Fitting a nanobody to a carrot HMA domain

A protein surface that mixes charged side chains with hydrophobic ones poses a double problem: a binder must cover the nonpolar parts while compensating any charge it pulls away from water. The site on this HMA domain-containing protein from carrot (Daucus carota subsp. sativus) was such a surface, formed by a lysine-rich helix, a loop and a strand.

Target sequence: MLALYFNFVFTVLISSDSAQKIELKVNMKCQKCRTEVLKAVTKVPGVDHVSANVENEVVTIIGDVDPVLVTSKVRKAGKRAEIIGVGPARREN

Starting nanobody: QVQLQESGGGLVQAGGSLRLSCAASGSISSIDMVGWYRQAPGKQREFVAISDEDDNILAGSVKGRFTISRDNAKNTVYLQMNSLEPEDTAVYYCNVFIDNVLYWGQGTQVTVSA

Modelled complex:
Amino acid sequence: MLALYFNFVFTVLISSDSAQKIELKVNMKCQKCRTEVLKAVTKVPGVDHVSANVENEVVTIIGDVDPVLVTSKVRKAGKRAEIIGVGPARREN
Amino acid sequence: QVQLQESGGGLVQAGGSLRLSCAASGSISSIDMVGWYRQAPGKQREFVAISDEDDNILAGSVKGRFTISRDNAKNTVYLQMNSLEPEDTAVYYCNVFIDNVLYWGQGTQVTVSA
Repeated sequence: MLALYFNFVFTVLISSDSAQKIELKVNMKCQKCRTEVLKAVTKVPGVDHVSANVENEVVTIIGDVDPVLVTSKVRKAGKRAEIIGVGPARREN
Repeated sequence: QVQLQESGGGLVQAGGSLRLSCAASGSISSIDMVGWYRQAPGKQREFVAISDEDDNILAGSVKGRFTISRDNAKNTVYLQMNSLEPEDTAVYYCNVFIDNVLYWGQGTQVTVSA
């Protein structure tokens, strides 16, 4: 936290004003399915952070990312994907 | 947690080669996916190469010129860049996906002079 906080102070002043938090519901019940989703998501410009939870089938994306574009990329990878949340990406950790 | 350190960047003439390395350290259980990305001045970060246990995927603009590889015993990812062009000038970032979390390196500058 402290080392991340030091770099984080500088980065947060730049990135947190433009970054979004996007939550997608995606049919991914297996580890290979998760990896396919991650490949699609990380090809999208502006992704800073992604987490993909197979158990609840939620992908969380943080970055200066177009929510429609990232959803489209996941769908083109053959997955059902729905946006379940979009908002400002302020990391409170 | 996990720290990534890129190296191998620098200045090279067009047509030249560079090999980038990305060493992962810290709490590493298993690496699900690795990638290389780049950001040119005034542009958003774009994907260059992605690798998992099954296949490697390269961006169309670098296919045939760049190769991604990894040494799992050393937790190190490589990007071999051949036939470099001025348009390849960018900061190059590696990332790894471990246990539902994406980790990024701090980047290494590659500059290709005409």

Residues are numbered sequentially along each chain, not by an antibody scheme. All structures and outcomes here were computed from a structural model and, though plausible, have not been checked by experiment. Each mutant was made from and compared with the incumbent, the best design up to that point.

1. I50M, in CDR2, reduced predicted binding. The isoleucine had rested against target K39 and K43, but the mutant could not be placed reliably on the target, so its contacts offered no explanation. The starting design remained the incumbent.

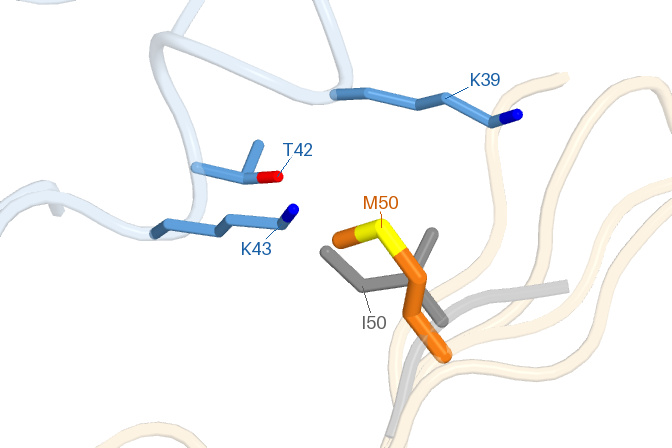
I50M is shown with target K39, T42 and K43, with the old side chain gray, the new one orange and target residues blue. Each close-up shows one of several predicted models, with close polar atoms joined by dashes; some don't hold up in repeat predictions, and the text doesn't count them.

2. Made together in CDR3, I98V and V101S increased predicted affinity. Position 98 had no consistent target contact before or after. Binder V101 had grazed target H49 and V50, and serine grazed these plus S51. Such faint contacts did not explain the gain, and neither edit could be credited alone. Both were carried forward.

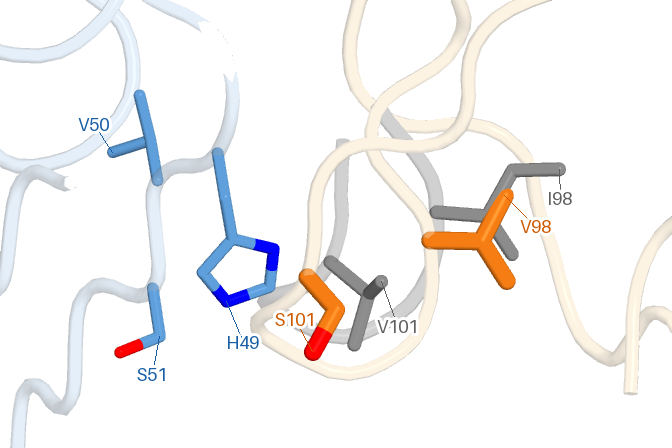
V101S and I98V are shown with target H49, V50 and S51.

3. F97L, in CDR3, was predicted to weaken binding greatly. The phenylalanine had lain against target R34 and L38, whereas the leucine mutant had no dependable bound arrangement. The broad aromatic ring may have supplied packing that a smaller, branched side chain could not. F97 stayed.

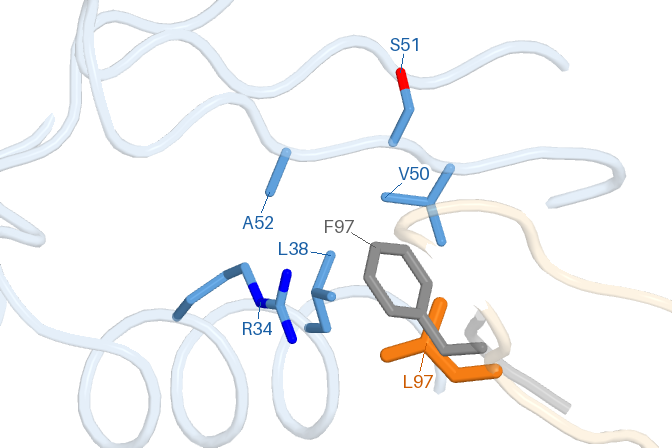
F97L is shown with target R34, L38, V50, S51 and A52.

4. Predicted binding was essentially unchanged by I57V in CDR2. Removing one carbon turned packing against target K43 into a glancing touch, which suggested that this nonpolar contact contributed little. The edit was not kept.

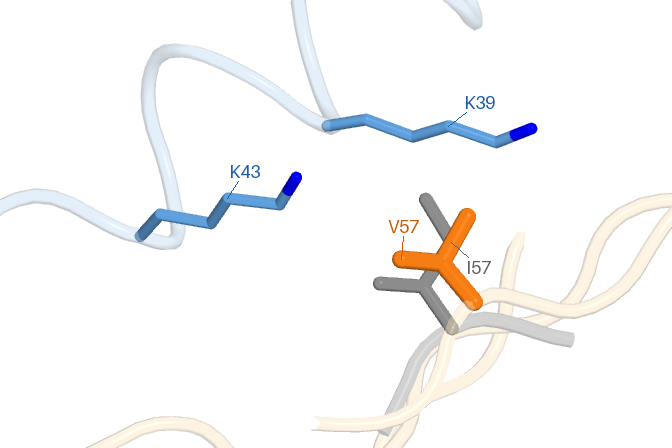
I57V is shown beside target K39 and K43.

5. D32Y in CDR1 and I50E in CDR2 together left predicted affinity about the same. Binder position 32 traded a salt bridge with target R34 for packing against Q31. Position 50, which had leaned on target K43, now formed a salt bridge with it and touched K39. Other contacts shifted too, including loss of the hydrogen bond from binder Y37 to target T42. Gains and losses may have cancelled, and neither edit was retained.

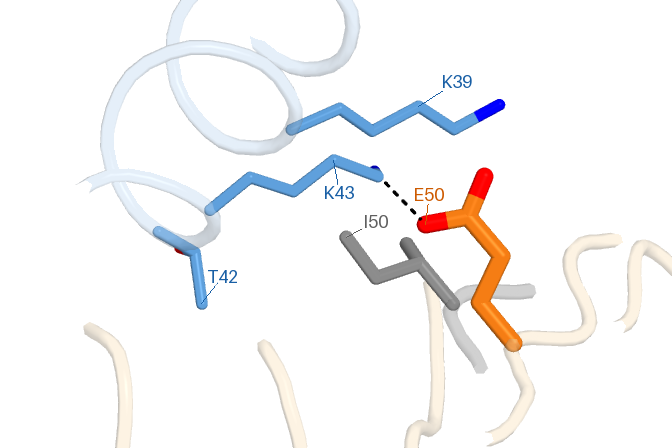
I50E is shown with target K39, T42 and K43.

6. With L102Y in CDR3, predicted affinity was lower. The leucine had sat against target V50, and their backbones had shared a hydrogen bond. The mutant's placement was uncertain, so a poor fit of the bulkier ring beside the target strand was only a possibility. L102 remained.

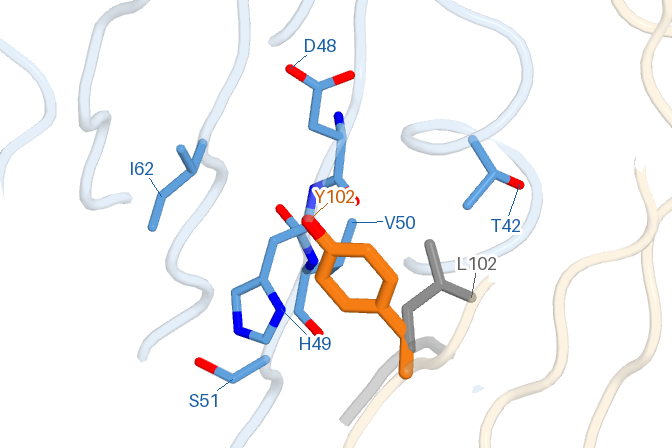
L102Y is laid onto the earlier design's pose, with target T42, D48, H49, V50, S51 and I62.

7. I57E, in CDR2, greatly improved predicted binding. Where isoleucine had only rested against target K43, glutamate formed a salt bridge, and pairing with the lysine's charged tip probably drove the gain. Elsewhere, binder Y37 gained a hydrogen bond to the backbone of target T42, while binder D55 lost its salt bridge with target K39. This mutant became the incumbent.

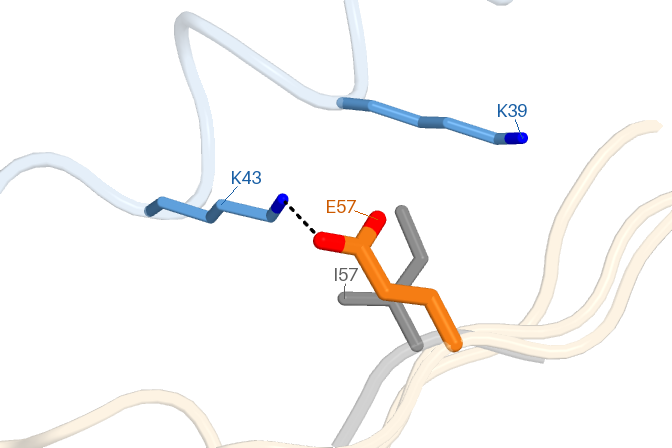
I57E is shown beside target K39 and K43.

8. Predicted affinity decreased with E57S at the same position. Serine still hydrogen-bonded to target K43, but the salt bridge was gone. The comparison suggested that the negative charge mattered beyond mere polarity. E57 was kept.

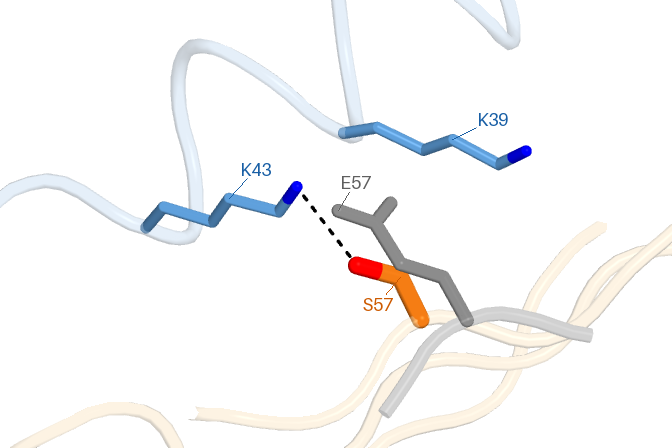
E57S is shown beside target K39 and K43.

9. S101M, in CDR3, made no appreciable difference to predicted binding. Serine had brushed target V50, and the longer methionine only brushed V50 and S51, apparently finding nothing to fill. Binder Y37 lost its bond to the backbone of target T42. The incumbent stood.

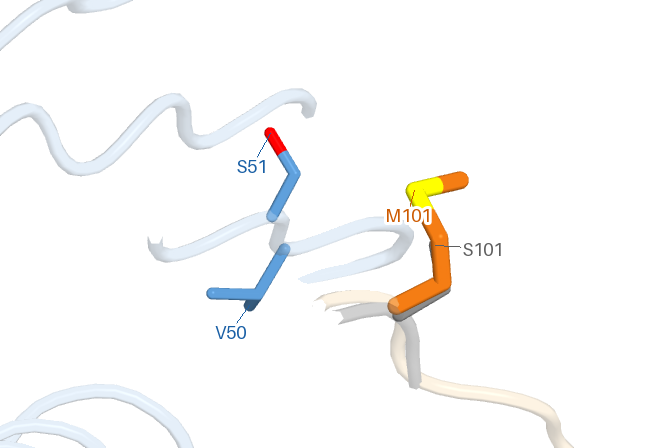
S101M is shown with target V50 and S51.

10. After N100D in CDR3, predicted affinity was about level. The backbone hydrogen bond with target A52 survived, but the hydrogen bond to target R34 disappeared, and no salt bridge replaced it. Opposite charges near each other do not necessarily pair. Binder Y37 again lost its bond to the target backbone, and N100 stayed.

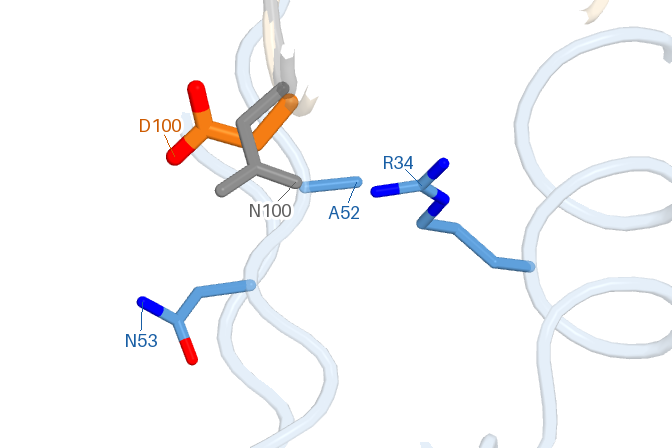
N100D is shown with target R34, A52 and N53.

11. The combination of D32Q in CDR1 and D52E in CDR2 reduced predicted binding. Neutral glutamine gave up the salt bridge with target R34 and only skimmed it and Q31. Glutamate preserved the contacts with target T35 and K39 and added a salt bridge to target K32. The lost pairing may have outweighed the new one, but the two edits were not separated. Both were dropped.

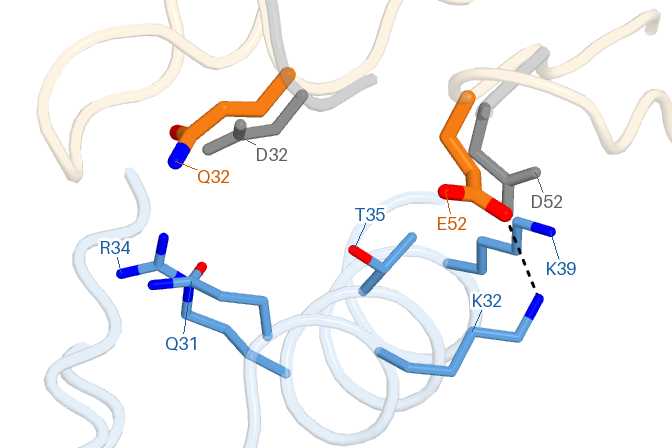
D52E and D32Q are shown with target Q31, K32, R34, T35 and K39.

12. S101V, restoring the original CDR3 residue, was predicted to strengthen binding. Valine made only light contact with target H49, V50 and S51, so the benefit may have been indirect. Binder F97 gained packing against target V50, and binder W104 against target T42, although binder D32 lost its salt bridge and Y37 its hydrogen bonds. This mutant became the incumbent. The result hinted that I98V had supplied the gain in mutant 2, though the background had since changed.

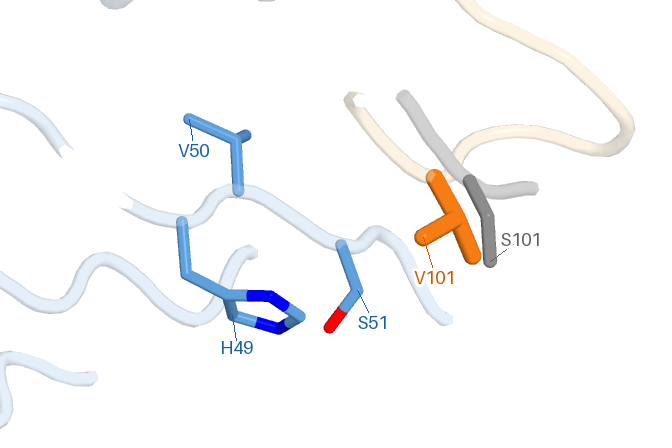
S101V is shown with target H49, V50 and S51.

13. Made again on this incumbent, I50M left predicted binding unchanged. Methionine lay against target K39 and K43 just as isoleucine had. Since the same CDR2 edit had been unfavorable in the starting design, its effect seemed to depend on the surrounding sequence. I50 was retained.

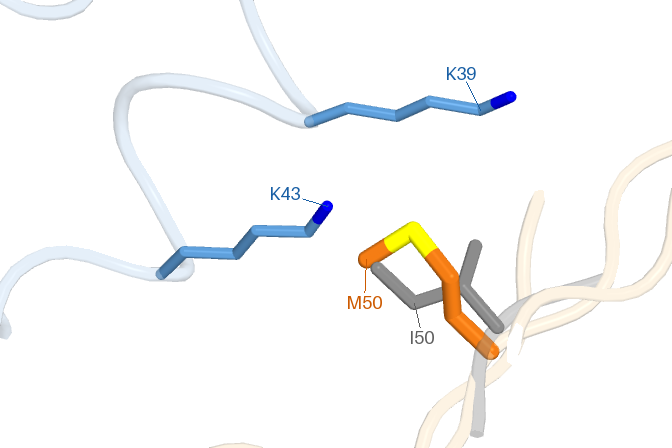
I50M is shown beside target K39 and K43.

14. Predicted affinity was higher with M33I in CDR1. Isoleucine kept methionine's packing against target L38 and K39 and added T35, so the stiffer, branched side chain may have fitted the helix better. Binder D32 regained its salt bridge with target R34, and binder W104 exchanged packing against target T42 for a hydrogen bond to the backbone of V47. The edit was carried forward.

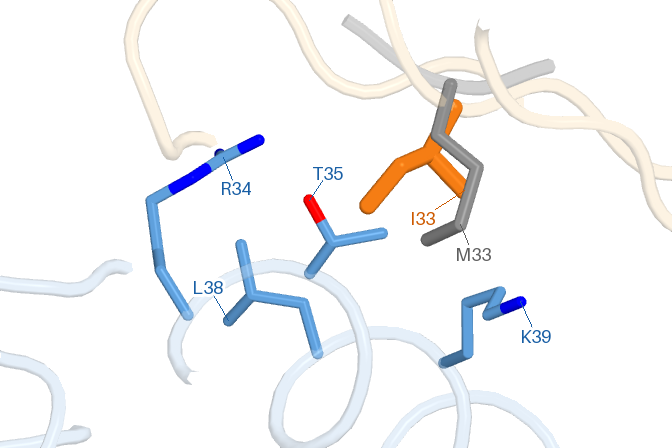
M33I is shown with target R34, T35, L38 and K39.

15. L102F, in CDR3, sharply reduced predicted binding. Phenylalanine kept leucine's contacts with target T42 and V50 and even reached L38, but the backbone hydrogen bond with V50 was lost. Binder Y37, F97 and W104 also lost contacts, with target K43, V50 and V47 respectively. The larger ring probably pushed the surfaces out of alignment, and the edit was discarded.

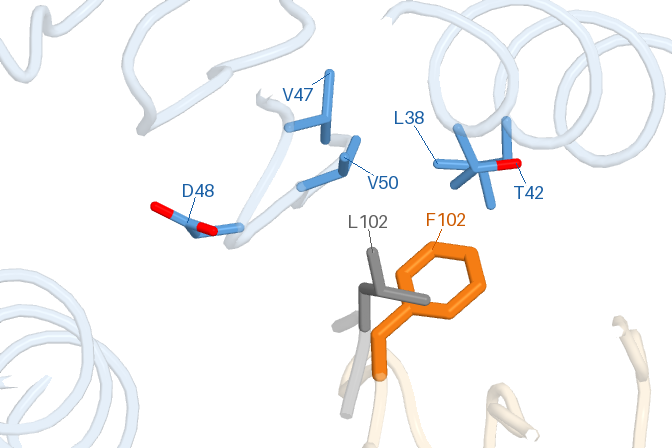
L102F is shown with target L38, T42, V47, D48 and V50.

16. D52L, in CDR2, brought a large decrease in predicted affinity. Aspartate had sat near the like charge of target E36 but formed a salt bridge with K39. Leucine offered only nonpolar contact with target T35 and K39. The lost bridge apparently mattered more than any relief of repulsion, even though binder E57 now paired with K39. D52 stayed.

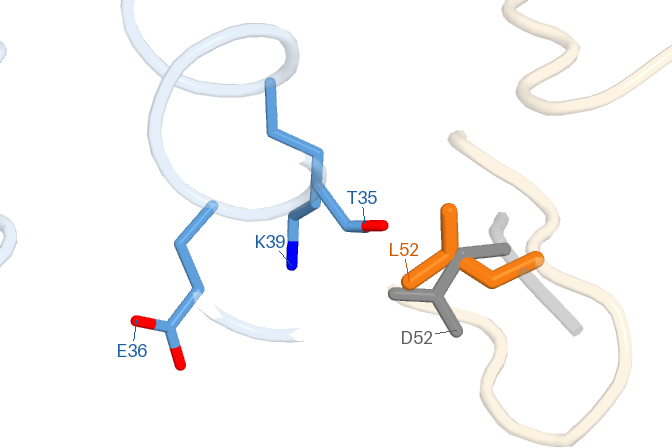
D52L is shown with target T35, E36 and K39.

17. Predicted binding was much reduced by L102H in CDR3. Histidine still lay against target T42 and V50, but the backbone hydrogen bond with V50 vanished, as did those from binder N100 to target A52 and binder W104 to target V47. New salt bridges from binder R45 and D54 to target D48 and K32 did not compensate. A ring here again seemed to disturb pairing along the strand, and the incumbent held.

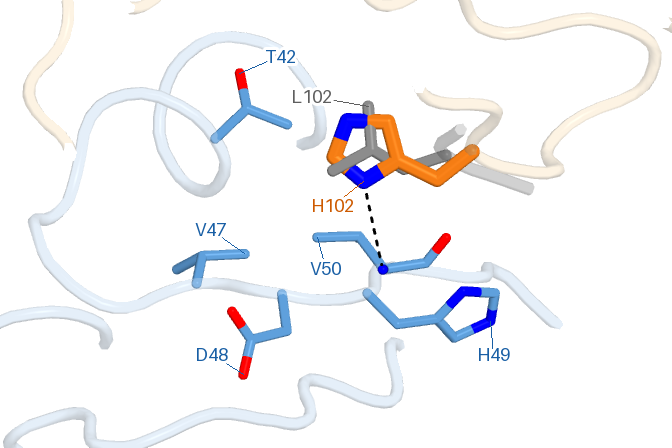
L102H is shown with target T42, V47, D48, H49 and V50.

The best design overall was mutant 14, which carried M33I, I57E and I98V. Its predicted binding was greatly improved over the start, and its interface was modelled with confidence.

Final nanobody: QVQLQESGGGLVQAGGSLRLSCAASGSISSIDIVGWYRQAPGKQREFVAISDEDDNELAGSVKGRFTISRDNAKNTVYLQMNSLEPEDTAVYYCNVFVDNVLYWGQGTQVTVSA

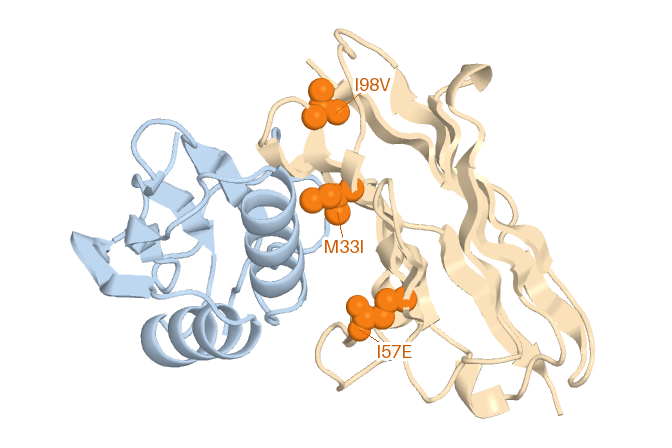
The whole final complex is shown with the target pale blue, the binder pale orange and side chains that differ from the start as orange spheres.

Along the target helix, the predictions favored acidic binder residues placed to meet its basic ones: E57 with target K43, D52 with K39 and, less certainly, D32 with R34. Among these charges they favored hydrophobic packing, with branched I33 against target T35, L38 and K39, and aromatic F97 against target L38, T42 and V50. Framework residues completed the interface, with binder Y37 and F47 on the helix, and Q44, R45 and W104 on the stretch from target P45 to D48.

Along the target strand, the predictions favored intact backbone hydrogen bonds from binder N100 and L102 to target A52 and V50, with leucine preferred at 102. Valines at binder positions 98 and 101 accompanied gains despite little direct contact. The changes to avoid were rings at 102, shrinking F97 to leucine, and removing the charge at 52 or 57. Extra contacts were no guarantee of higher predicted affinity, especially when they came at the cost of backbone pairing.